Shaping a nanobody against a bacterial Trm112 family protein

The target, a bacterial Trm112 family protein, has this sequence: MRAEVSLHPCPKGSLLKPLIPKPMIDKELLEILVCPETGEPLEEAGREIIVRLNELVELGTLVDRSGERVSEKIEGGLICRGGEYLYPVRENIPILLIENSIPVA

The binder, a nanobody, starts as: QVKLEESGGGLVQAGRSLRLSCAASEHISSSYVVGWFRQAPGKERESVAVIQLIYDVISYADSVKGRFTISRDNAKKTLYLQMNSLKPEDTAVYYCAAFNILSPEDDSWGQGTQVTVSS

Co-folded model of the target and the binder:
Amino acid sequence: MRAEVSLHPCPKGSLLKPLIPKPMIDKELLEILVCPETGEPLEEAGREIIVRLNELVELGTLVDRSGERVSEKIEGGLICRGGEYLYPVRENIPILLIENSIPVA
Amino acid sequence: QVKLEESGGGLVQAGRSLRLSCAASEHISSSYVVGWFRQAPGKERESVAVIQLIYDVISYADSVKGRFTISRDNAKKTLYLQMNSLKPEDTAVYYCAAFNILSPEDDSWGQGTQVTVSS
């Protein structure tokens, strides 16, 4: 039962309840995405990092590279391997803009 | 764990200035966000001014922009908040804090210093 729905594309406006959440970004798509600044491959940030960044959002202390406060929680992030910046993911859409990246190292 | 100690609070008339200082027990690495927070009686604590140390990116609360200036002196391990044109609404306990971006167990708060602005 669960396995049957885990790999399918997200339905348009679906009301498919009791589904176990899928990974934020499809693995095949992730292989194509590159850091807009360096051209290097991107990885999904671990959940621990996202939880921590969202704590900083709640405290009003998280600031992106443009100097704007990140006022809404993020659902995930993409980073270069060993990279210093995280690109937020909102509603399964990666925000691959240098000015909106978040320093993380 | 970094220890933080605030000073410079007090009673001041509206329209005047105060400068708060926050002394750190050790050098604070670039992996931190440092800043000033405040909590008025009966209100939630709010961020006033922060520096993200990786690139010294500064952000201010809208209510203090143009009046408050955050700065730091690395040689003295001290963070400052210059507060100009003070208003009664600025009355609060002001806290210095340092947050490690990836390691919440390294977060530190000072004890707070009272700022009271009289009309």
């Amino acid at each position: 039962m669960r396995a049957e729905v885990s790999l399918h594309p997200c339905p348009k406006g679906s009301l498919l309840k009791p589904l176990i959440p899928k990974p934020m970004i499809d693995k095949e798509l992730l292989e194509i995405l590159v850091c807009p600044e360096t051209g290097e491959p991107l990885e999904e940030a671990g959940r621990e990092i996202i939880v921590r960044l969202n704590e900083l959002v709640e405290l009003g202390t998280l600031v992106d590279r443009s100097g704007e406060r990140v006022s809404e929680k993020i659902e995930g992030g993409l980073i270069c391997r060993g990279g210093e910046y995280l690109y937020p993911v909102r509603e399964n859409i990666p925000i691959l803009l240098i000015e909106n990246s978040i320093p993380v190292a | 764990q970094v220890k933080l100690e605030e000073s410079g609070g007090g009673l001041v008339q509206a329209g005047r200035s105060l400068r708060l200082s926050c002394a750190a027990s050790e050098h604070i690495s670039s992996s931190y966000v440092v800043g000033w927070f405040r909590q008025a009686p009966g209100k939630e604590r709010e961020s006033v001014a922060v520096i993200q140390l990786i690139y010294d990116v500064i952000s201010y609360a809208d209510s203090v922009k143009g009046r408050f200036t955050i700065s730091r002196d690395n040689a003295k391990k001290t963070l400052y908040l210059q507060m100009n044109s003070l208003k009664p609404e600025d009355t609060a306990v002001y806290y210095c804090a340092a947050f490690n971006i990836l390691s919440p167990e390294d977060d530190s708060w000072g004890q707070g210093t009272q700022v009271t602005v009289s009309s």

The site combines a helical patch, bearing target R52, L56 and L59, with neighbouring loops. The binder's CDR3 meets the helix, its framework meets target G60 and T61, and its CDR2 reaches target V63, G67, Y85 and P103. Numbering runs sequentially along each chain, not by an antibody scheme. All structures and binding effects here are predictions, so experiments might show something different.

We begin with I to M at position 54, in CDR2, where the isoleucine rests against target P103. The prediction is that this enhances binding, and the variant becomes the working design. Methionine keeps that contact and adds target A105, probably because its longer, flexible chain reaches farther. The gain comes even though binder V50 leaves target T61 and binder Q52 loses its hydrogen bond to the target P103 backbone.

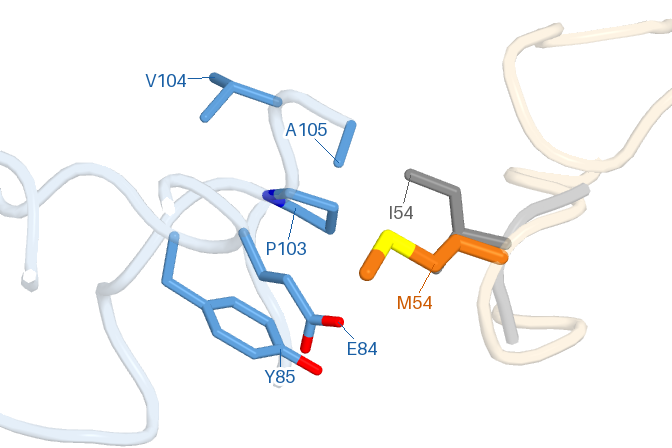
I to M at position 54, with the old side chain gray, the new one orange, and target residues including Y85, P103 and A105 blue. Only one of the repeated predictions is pictured each time, with dashes for its possible hydrogen bonds; the description keeps to bonds found in a majority of the models.

The next step pairs V to P at position 33 with S to M at position 59. The CDR1 valine grazes target T61, while the CDR2 serine touches target V63 and hydrogen-bonds to R69. Affinity is estimated to be far lower than the working design's, and no reliable binding arrangement emerges. Methionine cannot replace the serine's hydroxyl, and proline may distort the backbone, so either could be responsible.

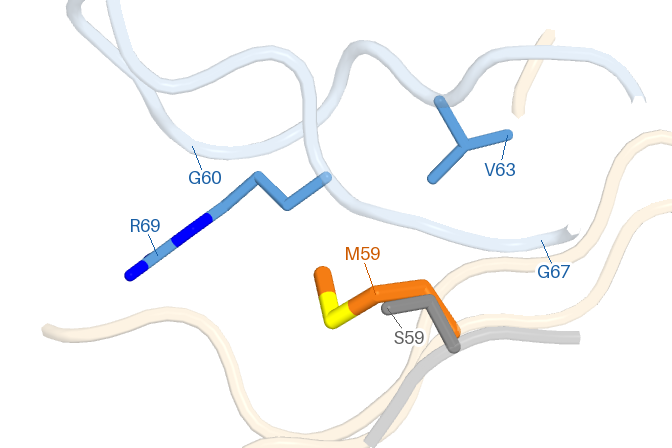
S to M at position 59, with target V63, G67 and R69.

Now take Q to Y at position 52 and I to E at position 58, both in CDR2. The glutamine lies against target V63 and P103, and the isoleucine brushes target G67. The predicted result: a worse binder. Tyrosine adds target L62 and binder Y55 picks up target P103, but glutamate finds no lasting partner. This pair alone cannot tell us which substitution carries the cost.

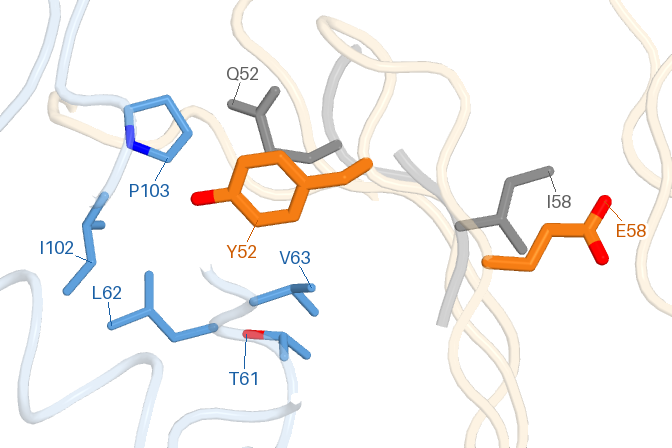
Q to Y at position 52 and I to E at position 58, with target L62, V63 and P103.

We turn to S to D at position 59 with F to S at position 99. The serine contacts target V63 and R69, and the CDR3 phenylalanine sits against target L56, L59 and T61. The prediction is sharply reduced binding. The binder can no longer be placed with confidence. Removing an aromatic ring from a leucine patch plausibly costs hydrophobic packing, though the aspartate may also contribute.

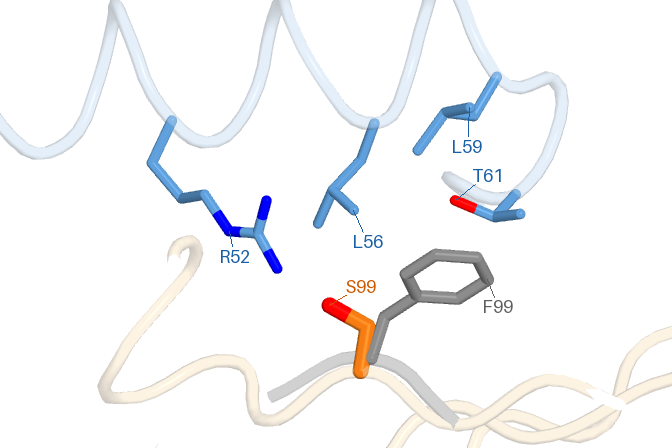
F to S at position 99, laid onto the working design's pose, with target L56, L59 and T61.

Next come V to A at position 57, in CDR2, and P to E at position 104, in CDR3. The valine skims target V63, D64, R65 and G67, and the proline leans on target R52. Estimated affinity falls far below that of the working design. With no dependable model of the complex, we can only suspect that losing the rigid proline unsettles CDR3, or that alanine is too small.

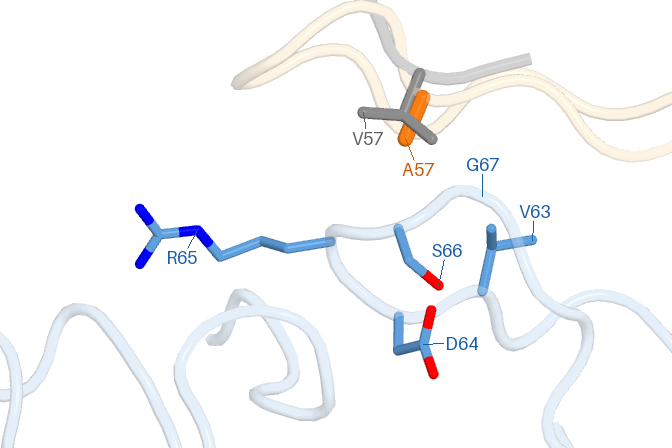
V to A at position 57, with the target loop from V63 to G67.

Consider Y replacing glutamine by itself: Q to Y at position 52, where the old residue touches target V63 and P103. The computed verdict: a worse binder. Tyrosine again adds target L62, and binder V50 regains target T61, so the contacts do not explain the loss. The ring may fit awkwardly, a reminder that touching more of the target need not help.

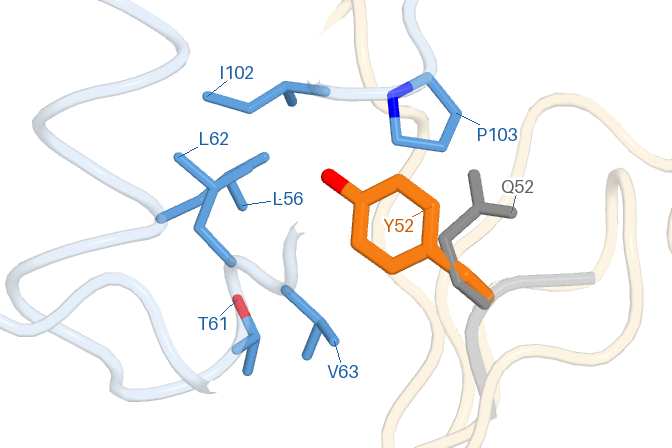
Q to Y at position 52, with target T61, L62, V63 and P103.

The following step combines S to I at position 31 with N to D at position 100. The CDR1 serine just reaches target A105, and the CDR3 asparagine hydrogen-bonds through its backbone to target R52. This is predicted to reduce binding. Isoleucine makes no stable contact, while aspartate keeps the backbone bond without forming a salt bridge. Binder Y32, Y55 and I101 gain contacts with target L62, P103 and L53 respectively, leaving the cause unclear.

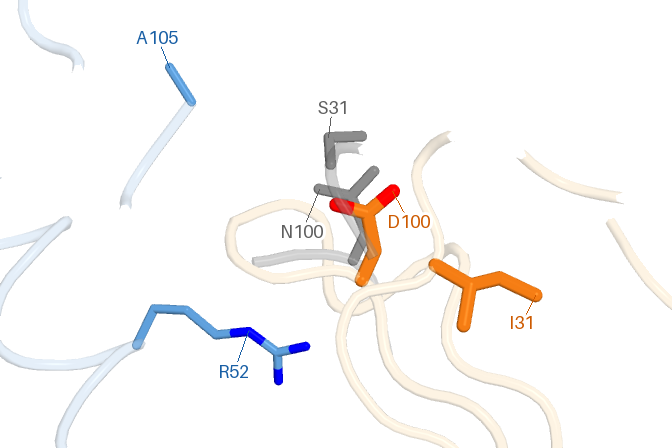
S to I at position 31 and N to D at position 100, with target R52 and A105.

Now take P to Q at position 104, where the proline lies against target R52. This variant's affinity is estimated to be much lower than the working design's, and its placement on the target is uncertain. Here the loss belongs to a single substitution. Proline restricts the backbone, so it probably holds CDR3 in a shape that suits the target's arginine.

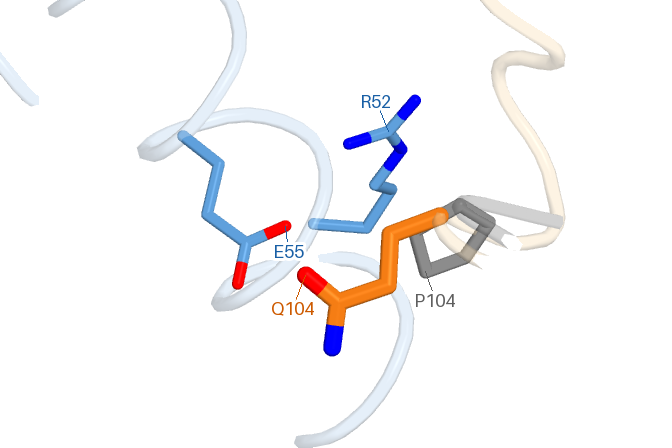
P to Q at position 104, with target R52 and E55.

Another step joins S to W at position 31 with P to E at position 104. The serine lightly touches target A105, and the proline meets target R52. The predicted result: a far worse binder. No trustworthy arrangement is found. Losing proline could be enough, judging from the glutamine variant, so we learn little about tryptophan.

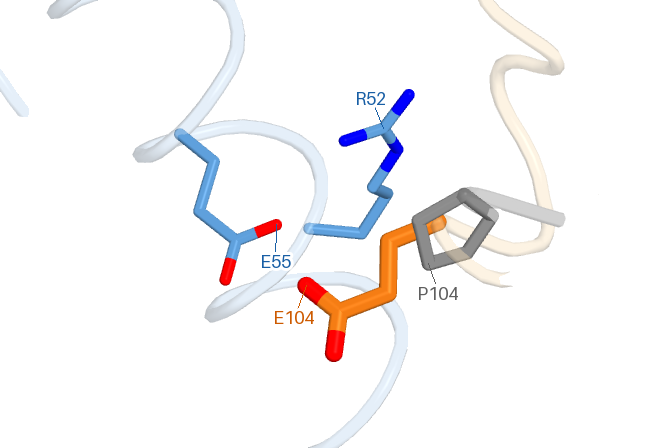
P to E at position 104, with target R52 and E55.

We next look at L to R at position 102 and S to R at position 103, in CDR3. The leucine contacts target I49, and the serine grazes target R52. The pair is predicted to enhance binding, and both enter the working design. Binder R102 hydrogen-bonds to the backbone of target G83 and V104, while binder R103 still only brushes target R52. Binder S31 also gains a hydrogen bond to the target A105 backbone, and binder V50 returns to target T61. Arginine's long reach and hydrogen-bond donors may suit these loop carbonyls, but neither substitution is tested alone.

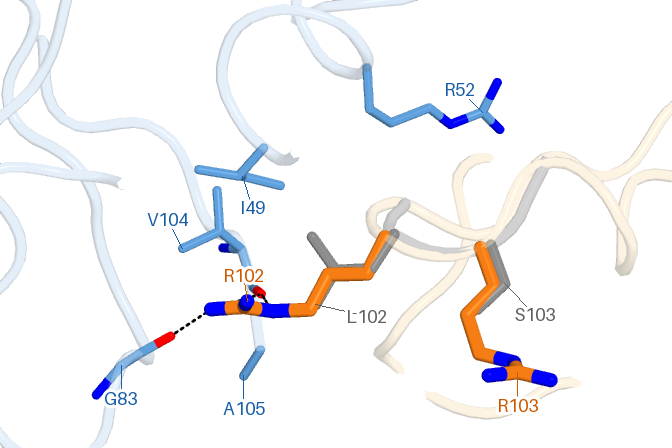
L to R at position 102 and S to R at position 103, with target I49, R52, G83 and V104.

Then come P to V at position 104 and D to S at position 107. Both CDR3 residues engage target R52, the proline by packing and the aspartate by a salt bridge. Affinity is estimated to be far below the working design's. The binder sits differently, with valine against target D26 and serine lacking a steady partner. Giving up the hold on target R52 probably lets it shift.

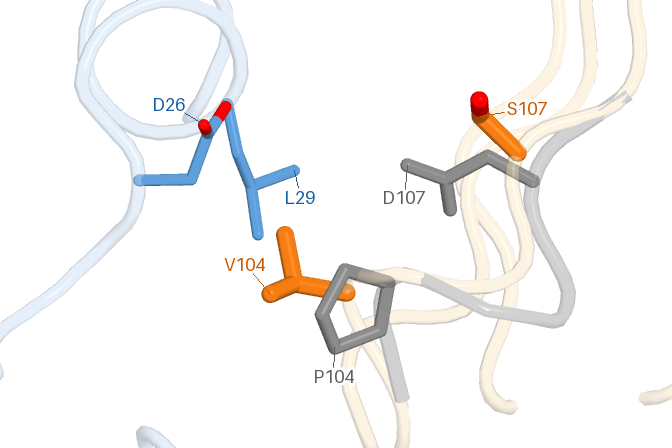
P to V at position 104 and D to S at position 107, with the earlier binder overlaid on the variant beside target D26 and L29.

Back in CDR2, consider Y to I at position 55. The tyrosine lies against target R65 and Y85 and hydrogen-bonds to the latter. The computed verdict: a better binder, which we carry forward. Isoleucine keeps both neighbours, drops the hydrogen bond and adds target P103, while binder Q52 and M54 gain target V63 and E84 respectively. Compact nonpolar packing may outweigh the losses elsewhere: binder S59 leaves target V63, and binder I101 and R102 lose their respective hydrogen bonds to target R52 and G83.

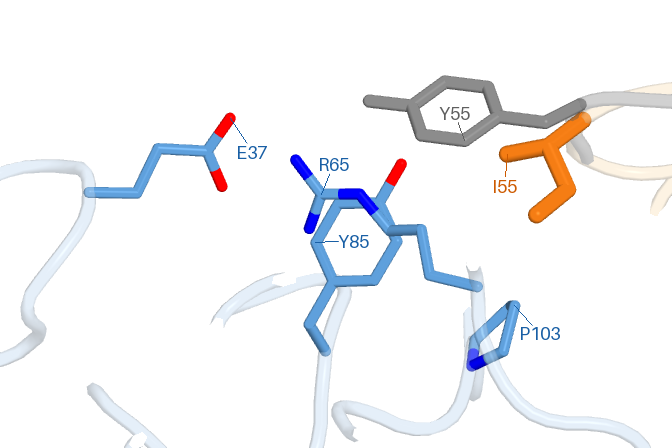
Y to I at position 55, with target R65, Y85 and P103.

The next step couples M to D at position 54 with N to D at position 100. The methionine now spans target E84, Y85, P103 and A105, and the asparagine's backbone bonds to target R52. The prediction is reduced binding. Binder D54 retains only target P103, and binder S31 loses its bond to target A105. Binder D100 keeps its backbone bond, while binder V33 and I101 gain target T61 and L53 respectively. A short acid near target E84 seems a poor match, though the change at position 100 may share the blame.

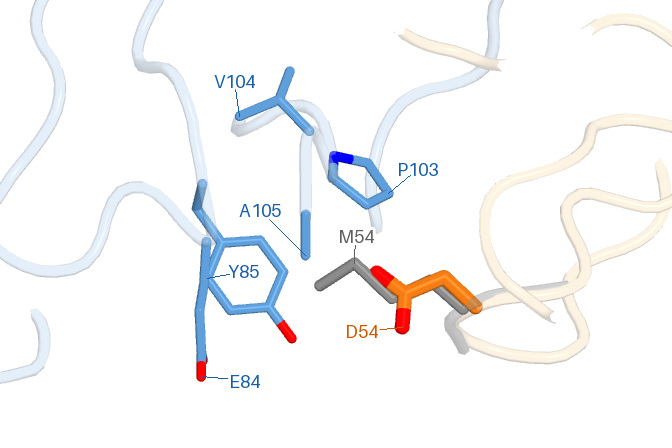
M to D at position 54, with target E84, Y85, P103 and A105.

Now take D to Y at position 107, where the aspartate forms a salt bridge with target R52. Estimated affinity is much lower than that of the working design, and the complex cannot be modelled confidently. A bulky, neutral ring cannot supply the negative charge, which suggests that the salt bridge helps anchor CDR3.

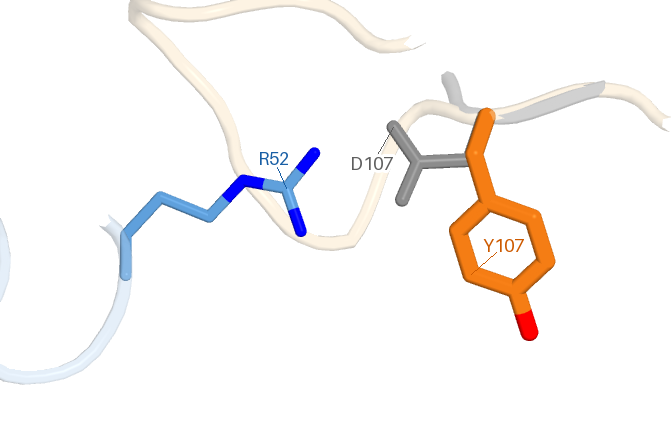
D to Y at position 107, laid onto the working design's pose, with target R52.

Consider M to R at position 54, where the methionine touches target E84, Y85, P103 and A105. The predicted result: about the same binding, so methionine stays. Arginine forms a salt bridge with target E84 and keeps P103 but gives up Y85 and A105, and binder S31 loses its hydrogen bond. The charge pairing may roughly repay the lost contacts.

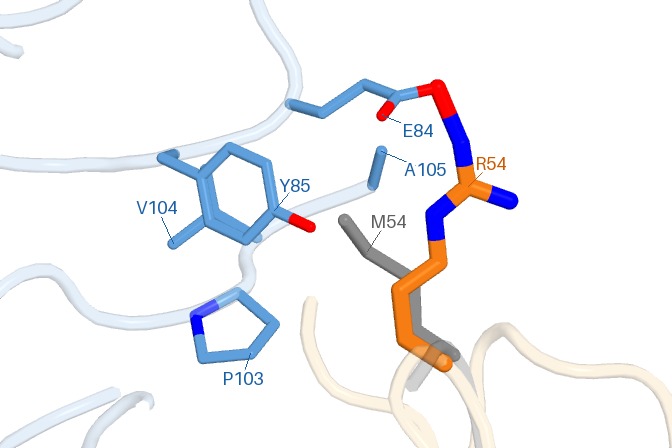
M to R at position 54, with target E84, Y85, P103 and A105.

We turn to S to E at position 30 with F to W at position 99. The CDR1 serine skims target A105, and the phenylalanine rests on target L56, L59 and T61. This is predicted to reduce binding. Glutamate finds no consistent partner, and tryptophan keeps the leucines but loses target T61. The larger ring may fit less well, although its effect cannot be separated from the glutamate's.

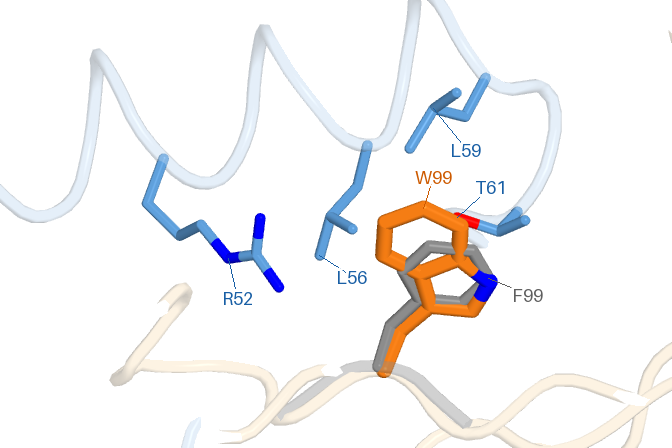
F to W at position 99, with target L56, L59 and T61.

The best design overall carries I to M at position 54, Y to I at position 55, L to R at position 102 and S to R at position 103. It is predicted to bind far better than the start, with a confidently modelled interface. Its sequence is: QVKLEESGGGLVQAGRSLRLSCAASEHISSSYVVGWFRQAPGKERESVAVIQLMIDVISYADSVKGRFTISRDNAKKTLYLQMNSLKPEDTAVYYCAAFNIRRPEDDSWGQGTQVTVSS

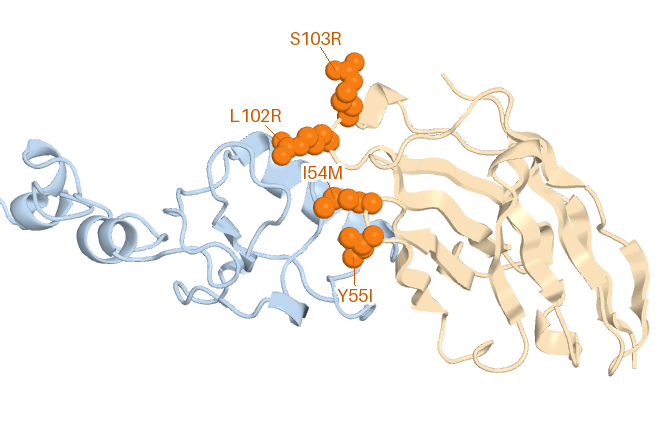
The whole final complex, with the target pale blue, the binder pale orange, and side chains that differ from the start as orange spheres.

What does this target want? At its helix, the predictions favor surrounding target R52 with a proline at binder position 104, an aspartate at 107 and a backbone hydrogen bond from 100. They also favor keeping binder F99 on the target's leucine patch and binder S59 bonded to target R69, though that evidence comes from paired substitutions. Framework F37 and S47 contact the target but are untested.

Against the target's loops, the predictions favor a long, flexible side chain at binder position 54, either methionine or arginine, and a compact hydrophobic one at 55. They favor arginines at 102 and 103 together, with the first reaching the target backbone. They argue against tyrosine at binder position 52, more tentatively against aspartate at 54 or 100, and most strongly against giving up the proline or the salt bridge at target R52.